User: A tryptophan sits on a strand of my target, the ribosomal silencing factor RsfS from Chrysiogenaceae. How does this nanobody meet it?

Target: MKSSELLERIHQLADEKHAADVKALELAGVSSFADYFYICTAQSARQAQAIADHIRETVKKEAGVSVLGAEGYDTGEWVLLDFGDIIVHIFSPQLREYYRLESLWEGAPEVNFEVSSSEHRQDPQ

Starting binder: QVQLQESGGGLVQAGGSLRLSCAASGTISSFYFVGWYRQAPGKERELVAGIIRGLPPGYADSVKSRFTISRDNAKNTVYLQMNSLKPEDTAVYYCAAVYRRDLGLAYWGQGTQVTVSS

The two are predicted to dock like this:
Amino acid sequence: MKSSELLERIHQLADEKHAADVKALELAGVSSFADYFYICTAQSARQAQAIADHIRETVKKEAGVSVLGAEGYDTGEWVLLDFGDIIVHIFSPQLREYYRLESLWEGAPEVNFEVSSSEHRQDPQ
Amino acid sequence: QVQLQESGGGLVQAGGSLRLSCAASGTISSFYFVGWYRQAPGKERELVAGIIRGLPPGYADSVKSRFTISRDNAKNTVYLQMNSLKPEDTAVYYCAAVYRRDLGLAYWGQGTQVTVSS
């Protein structure tokens, strides 16, 4: 599975668990280790854990890809899933604002995810 | 547990250079994130440069090409080389670090004042 396809799948899985404030940065050409930096916000520790579980378990089942590392799960305030080519960050709203890590690569291209099935919903929130 | 101490701030004329140091009491190679923030009076704190393990150093657009973050693991020290300083760079500069095993706990230095006169 290509890293771009994996990123799209990760986003779908995060979206199924209602991840908010999604930002994905394309790091090809600026990083020798990762192709993508995926950042989202979870409103509670339980939601952060649910997002992380859903991504990790489904990607393993569907693609046979295990995380190289996972951190912060127990607190649920900043959860990191390291897929090598893709680094996933799940922040609480407070820590998202506190660290503002995505600002370090403001010049990197952003990945835009298509919104197809959710456009038919009357109340997307 | 971990202590960070900044040094190297001061008064400098526009166009000048300063090198900030952030000495750590713990092993800096274990940091997942280490970065320099700055805060000017009446403004929000701004992340200006940082290192996330596995990525190249990153910079805010406002300081790109003028500032360079680096680290010396043997000295447990992180540096911010600031060149071509502008009055807009005037701020208190803070070093912050986070260990991978404790992502929710940031360690901060006390800050060092940088003043750039025009």
């Amino acid at each position: 599975m290509k890293s771009s396809e994996l990123l799209e799948r990760i986003h779908q899985l995060a979206d199924e668990k209602h991840a908010a404030d999604v930002k994905a940065l394309e790091l090809a050409g600026v990083s020798s280790f990762a192709d993508y930096f995926y950042i989202c916000t979870a409103q509670s520790a339980r939601q952060a854990q649910a997002i992380a579980d859903h991504i990790r378990e489904t990607v393993k089942k569907e693609a046979g890809v295990s995380v190289l590392g996972a951190e912060g799960y127990d607190t649920g305030e900043w959860v990191l899933l390291d897929f090598g080519d893709i680094i996933v960050h799940i922040f609480s709203p407070q820590l998202r604002e506190y660290y503002r890590l995505e600002s370090l690569w403001e010049g990197a291209p952003e990945v835009n995810f298509e919104v197809s099935s959710s456009e038919h919903r009357q109340d997307p929130q | 547990q971990v202590q960070l101490q900044e040094s190297g701030g001061g008064l400098v004329q526009a166009g000048g250079s300063l090198r900030l140091s952030c000495a750590a009491s713990g092993t800096i190679s274990s940091f997942y994130f280490v970065g320099w923030y700055r805060q000017a009076p009446g403004k929000e704190r701004e992340l200006v440069a940082g290192i996330i393990r596995g990525l190249p150093p990153g910079y805010a657009d406002s300081v790109k090409s003028r500032f360079t973050i680096s680290r010396d693991n043997a000295k447990n020290t992180v540096y911010l080389q600031m060149n071509s300083l502008k009055p807009e760079d005037t701020a208190v500069y803070y070093c912050a670090a986070v260990y991978r095993r404790d992502l929710g706990l940031a360690y901060w230095g006390q800050g060092t004042q940088v003043t750039v006169s025009s």

Expert: Every structure and change in binding here is a computer prediction, with no measurement behind it. Numbering each chain sequentially, without an antibody scheme, that residue is target Trp78. It meets binder Tyr32 in CDR1 and Val98 and Leu103 in CDR3, with the target's acidic Glu71 nearby. CDR2 covers a hydrophobic patch around target Trp105. This design is our first template.

User: Binder Leu55, in CDR2, rests against target Leu27, Phe37 and Trp105. What does Leu55Val do?

Expert: The variant ranks better and becomes the template. Valine keeps target Leu27 and Trp105, while binder Gly54 gains a backbone hydrogen bond to target Ala34. The shorter side chain may let the loop settle closer.

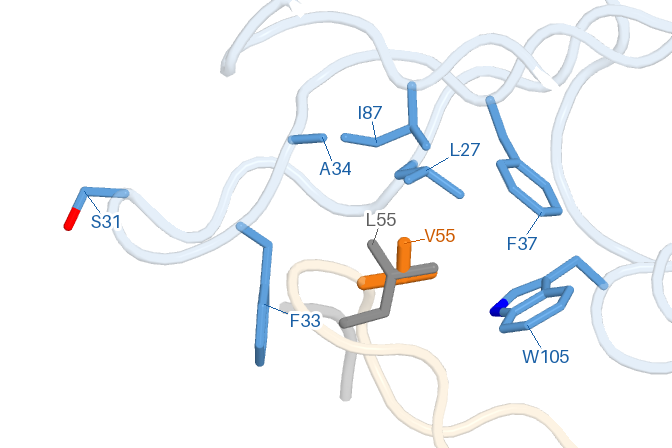
Leu55Val near target Leu27, Phe37 and Trp105, with the old side chain gray, the new one orange and target residues blue. The close-ups each come from a single predicted structure, whose polar contacts are dashed; some don't hold up in repeat predictions, and the text doesn't count them.

User: What about Val98Ile, where the CDR3 valine touches target Trp78 and Tyr99?

Expert: It ranks about the same, so the template stays. Isoleucine meets the same rings, and its extra carbon apparently adds little.

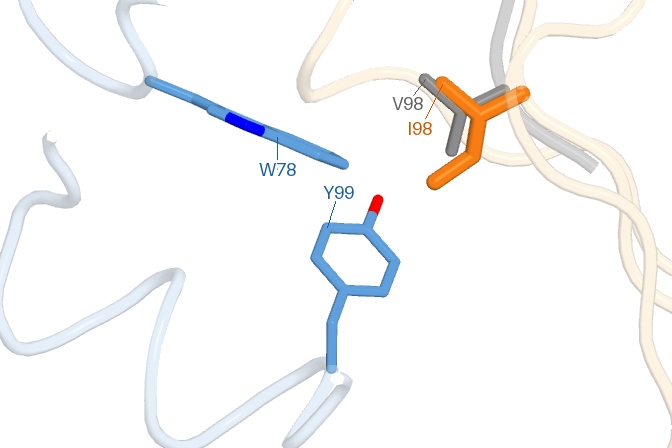
Val98Ile beside target Trp78 and Tyr99.

User: In CDR3, Leu103 contacts target Glu71, Trp78 and Leu80, while binder Gly104 grazes target Leu95 and Tyr99. How do Leu103Ile and Gly104Ala fare together?

Expert: The pair ranks worse. Isoleucine keeps leucine's partners and alanine makes only light contact, but binder Pro56 loses a backbone hydrogen bond to target Trp105. The local contacts don't explain the drop.

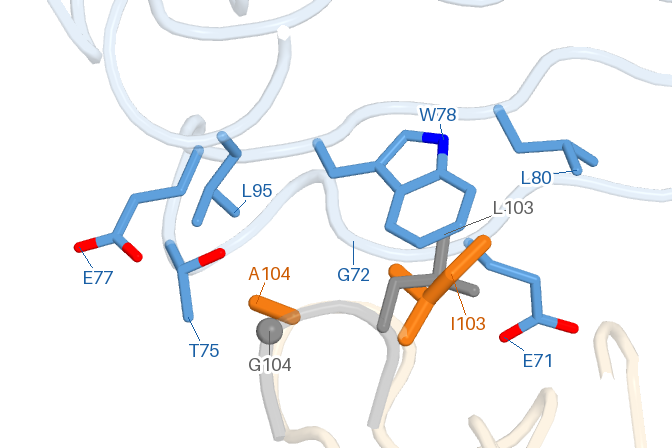
Leu103Ile and Gly104Ala near target Glu71, Trp78 and Leu95.

User: Binder Gly54 has that bond to target Ala34, binder Gly58 skims target Leu104 and Trp105, and CDR3's Ala106 meets target Tyr99. What of Gly54Leu, Gly58Ile and Ala106Met?

Expert: This variant ranks far worse. It has no reliably predicted placement, so its contacts are unknown. Three larger side chains may crowd the interface, but none can be singled out.

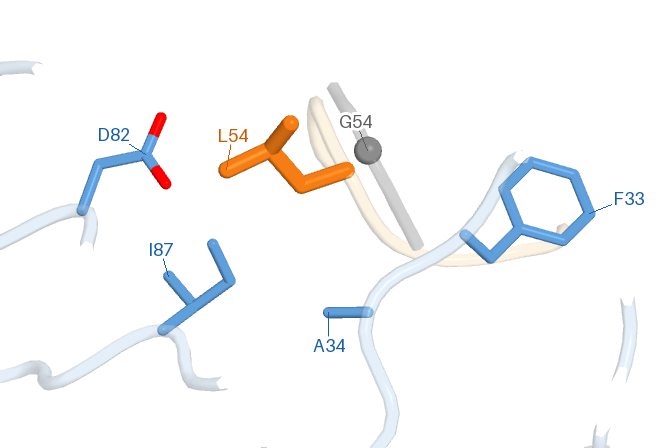
Gly54Leu, with the variant laid onto the template's pose, near target Phe33 and Ala34.

User: Suppose CDR3 takes Val98Phe, Arg100Tyr and Leu103Pro. Its valine and leucine both touch target Trp78, and its arginine forms salt bridges with target Glu71 and Asp82.

Expert: That ranks far worse than the template. Phenylalanine and proline still reach target Trp78, and tyrosine meets Glu71 and Leu80, but the salt bridges go. Binder Tyr32 also leaves target Trp78, and binder Gly54 loses its bond, suggesting that the combination disturbs the other loops.

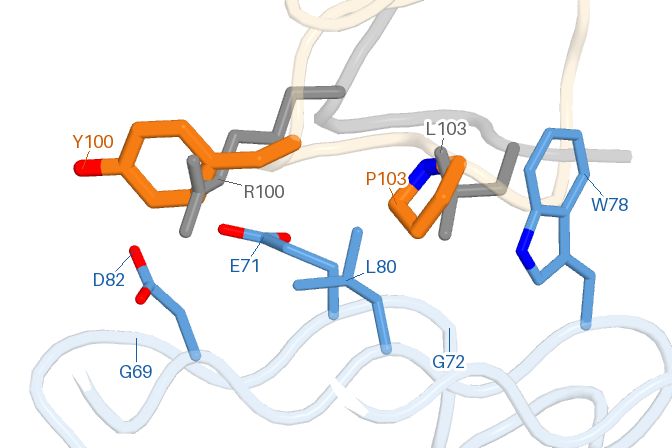
Leu103Pro and Arg100Tyr near target Glu71, Trp78, Leu80 and Asp82.

User: And Gly58Ala with Arg100Pro? That replaces the CDR2 glycine skimming target Leu104 and Trp105, and the same salt-bridging arginine.

Expert: The result ranks better, and both edits enter the template. Alanine sits against target Leu104 and Trp105, while proline touches Glu71 without the salt bridges. A methyl group may fill a small gap, and proline may steady CDR3, though their contributions can't be separated.

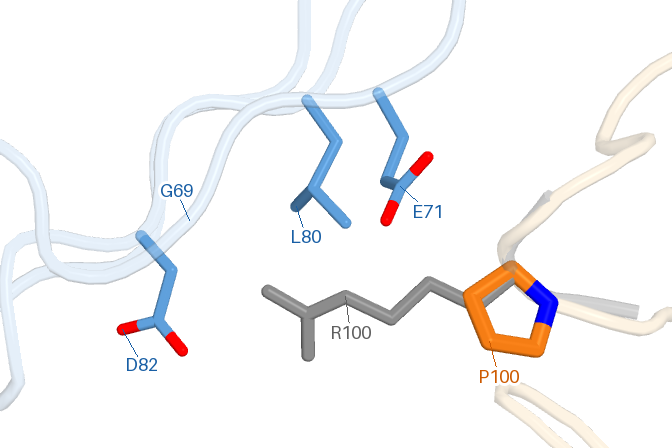
Arg100Pro near target Glu71, Leu80 and Asp82.

User: Binder Arg101, in CDR3, now only brushes target Glu71. Does Arg101Glu matter?

Expert: Yes, it ranks far worse. Glutamate finds no lasting partner, and binder Val55 loses target Trp105. Charge acts beyond direct contact, so target Glu71 probably attracts the arginine and repels its replacement.

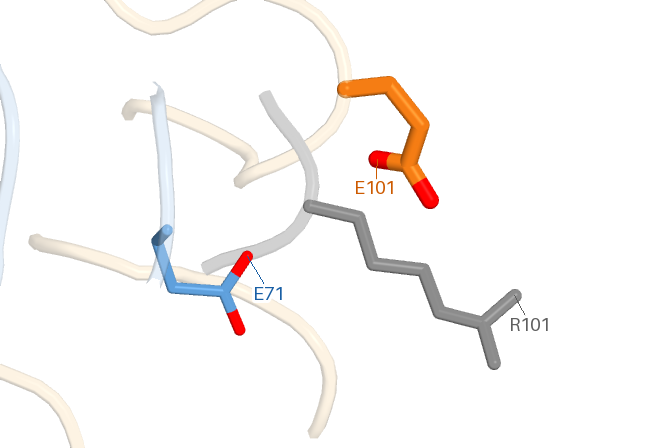
Arg101Glu with target Glu71.

User: How about Val98Phe alone? In this template the valine touches only target Tyr99.

Expert: On its own it ranks worse. Phenylalanine reaches target Trp78 as well as Tyr99, but binder Leu103 comes away from target Glu71 and Trp78. In this version of the loop, the ring may displace its neighbor.

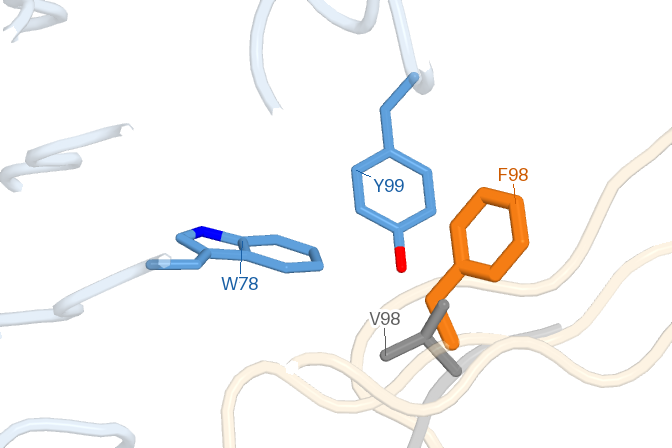
Val98Phe beside target Trp78 and Tyr99.

User: What if Val98Phe and Arg101Glu are combined, replacing the valine on target Tyr99 and the arginine near target Glu71?

Expert: Together they rank far worse. The binder shifts, with phenylalanine against target Trp78, Leu95 and Tyr99 and glutamate holding nothing. Binder Tyr32 loses its hydrogen bond to target His89. Each edit is unfavorable alone, and neither seems to rescue the other.

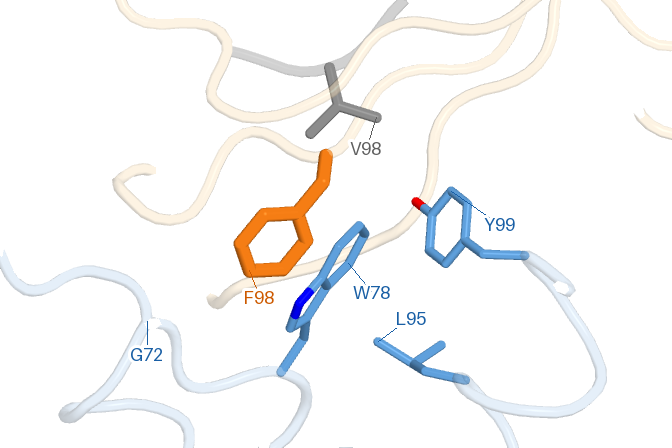
Val98Phe near target Trp78, Leu95 and Tyr99.

User: Binder Leu103 lies against target Glu71 and Trp78, and its backbone hydrogen-bonds to target Tyr99. What happens with Leu103Tyr?

Expert: The variant ranks far worse. Tyrosine gives up those contacts and merely grazes target Thr75, while binder Gly54 loses its bond. The long, rigid ring probably can't fit where leucine does.

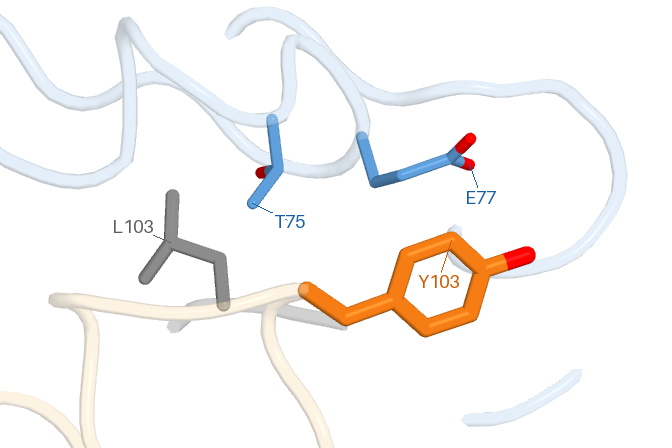
Leu103Tyr, with the old binder laid onto the new pose, near target Thr75 and Glu77.

User: Consider Val98Phe, Tyr99Gly and Leu105Glu in CDR3. The valine touches target Tyr99, the leucine brushes it, and the binder's own Tyr99 has no consistent target contact.

Expert: This combination ranks better and becomes the template. Phenylalanine meets target Trp78 and Tyr99, glycine lightly touches Trp78, and glutamate has no stable partner. Binder Pro100 also reaches target Trp78, and binder Arg53 gains a salt bridge to target Glu71. Since Val98Phe alone ranks worse, one or both accompanying edits matter. Perhaps glycine lets the loop bend around the ring.

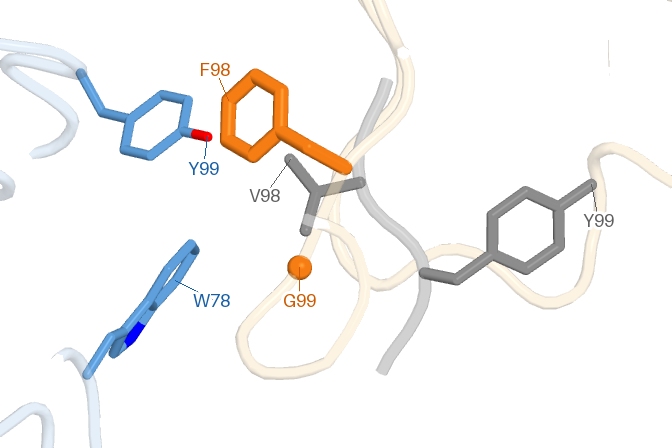
Val98Phe and Tyr99Gly beside target Trp78 and Tyr99.

User: Binder Ala58 sits against target Leu104 and Trp105. What does Ala58Leu give?

Expert: A design that ranks worse. Leucine keeps the same partners, but binder Val55 loses target Leu27. The added bulk may nudge CDR2 out of position.

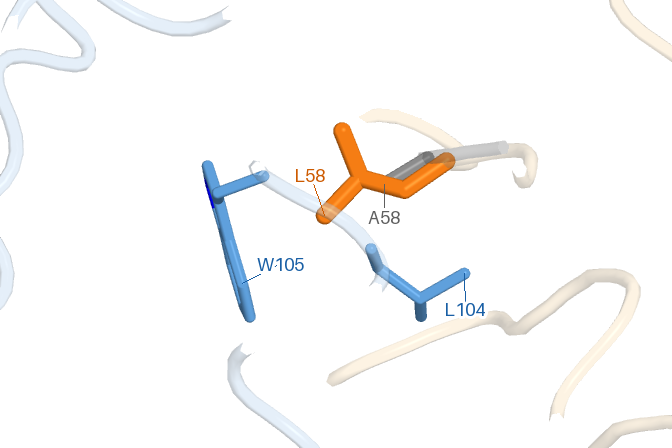
Ala58Leu beside target Leu104 and Trp105.

User: And Pro100Tyr, now that the binder's proline contacts target Glu71, Trp78 and Leu80?

Expert: It ranks far worse. Tyrosine keeps no regular contact with the target, and binder Leu103 loses target Leu95. Compact proline probably supports a loop shape that a bulky aromatic residue doesn't.

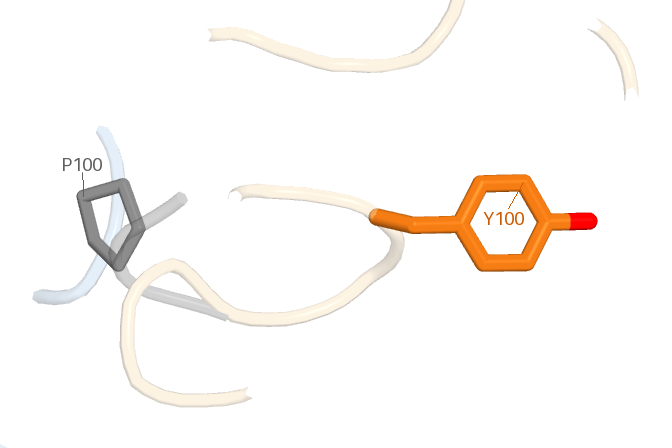
Pro100Tyr, with the old binder laid onto the new pose and no target residue close enough to draw.

User: In CDR2, Pro56 leans on target Phe33. How does Pro56Leu compare?

Expert: The ranking is essentially unchanged, and the template keeps proline. Leucine still meets target Phe33, now joined by binder Arg53 and Val55, while binder Gly54 loses its bond to target Ala34. Gains and losses may cancel.

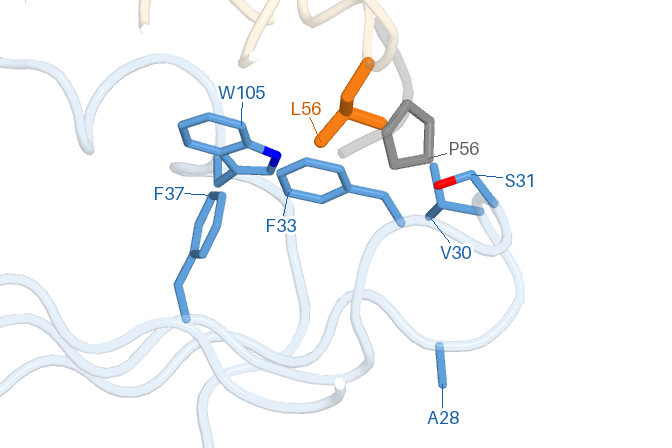
Pro56Leu near target Val30, Phe33 and Phe37.

User: Binder Phe98 touches target Trp78 and Tyr99, and binder Arg101 now forms a salt bridge with target Glu71. What about Phe98Val with Arg101Lys?

Expert: That pair ranks far worse. Valine still touches both rings, but lysine loses target Glu71, and binder Tyr32 and Gly54 lose their hydrogen bonds. Arginine's reach and broad charged tip may matter beyond charge alone, though shrinking binder position 98 could also be responsible.

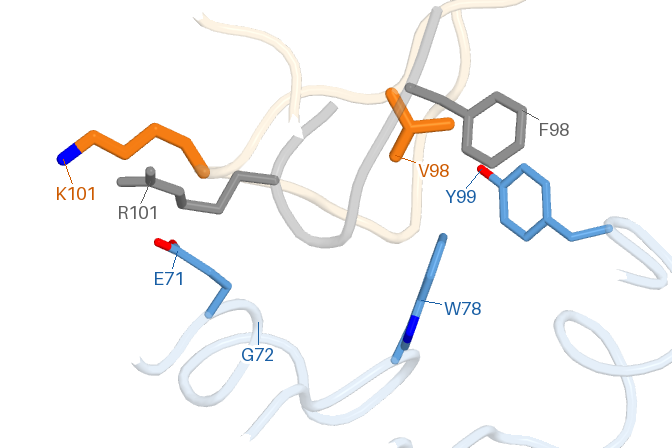
Phe98Val and Arg101Lys near target Glu71, Trp78 and Tyr99.

User: In CDR1, Tyr32 contacts target Trp78 and Leu80 and hydrogen-bonds to His89, while binder Phe33 rests on target Leu101. What do Tyr32Ser and Phe33Trp do?

Expert: They rank far worse. Serine touches target Trp78 and hydrogen-bonds to Glu71 but loses Leu80 and His89. Tryptophan spans target Trp78 and Leu101. Removing the tyrosine ring, enlarging its neighbor, or both may spoil the fit.

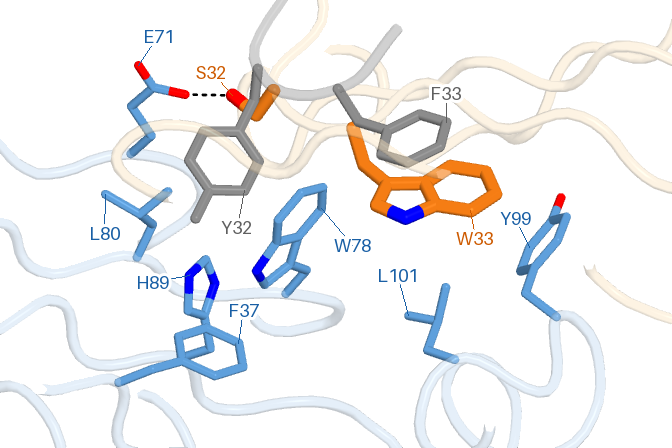
Tyr32Ser and Phe33Trp near target Glu71, Trp78, His89 and Leu101.

User: Which design is best overall?

Expert: The template carrying Leu55Val, Gly58Ala, Val98Phe, Tyr99Gly, Arg100Pro and Leu105Glu. It ranks far better than the start, and its interface is predicted with confidence.

Final binder: QVQLQESGGGLVQAGGSLRLSCAASGTISSFYFVGWYRQAPGKERELVAGIIRGVPPAYADSVKSRFTISRDNAKNTVYLQMNSLKPEDTAVYYCAAFGPRDLGEAYWGQGTQVTVSS

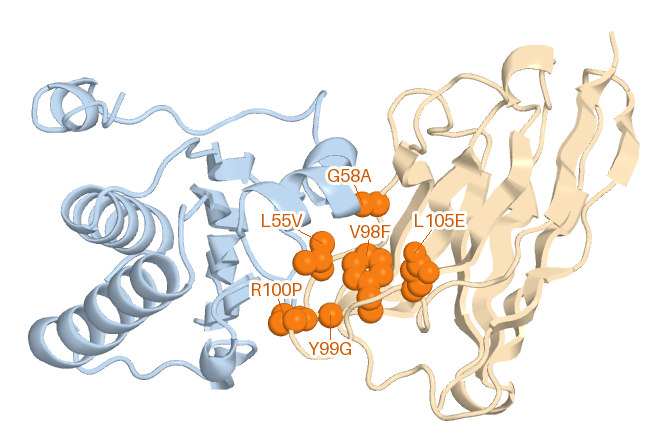
The final complex, with the target pale blue, the binder pale orange and side chains that differ from the start as orange spheres.

User: So what does this target want from a binder?

Expert: The predictions favor aromatic and hydrophobic side chains around target Trp78, supplied by binder Tyr32, Phe98, Pro100 and Leu103, with the tyrosine also hydrogen-bonding to target His89. Binder Phe98 is favored only in the company of Gly99 and Glu105. Facing target Glu71, the preferred residue is arginine at binder position 101, joined by binder Arg53.

At target Trp105, the predictions favor small hydrophobic residues, binder Val55 and Ala58, although the alanine's benefit is never isolated. The framework adds contacts that no edit tests, including binder Leu47 on target Leu101 and Leu104, and binder Trp108 on target Tyr98 and Tyr99.

In the binder, they argue against glutamate at 101, tyrosine at 100 or 103, a bulky residue at 58, and serine at 32 paired with tryptophan at 33. Overall they favor side chains sized to leave their neighbors' contacts intact, with positive charge kept beside target Glu71.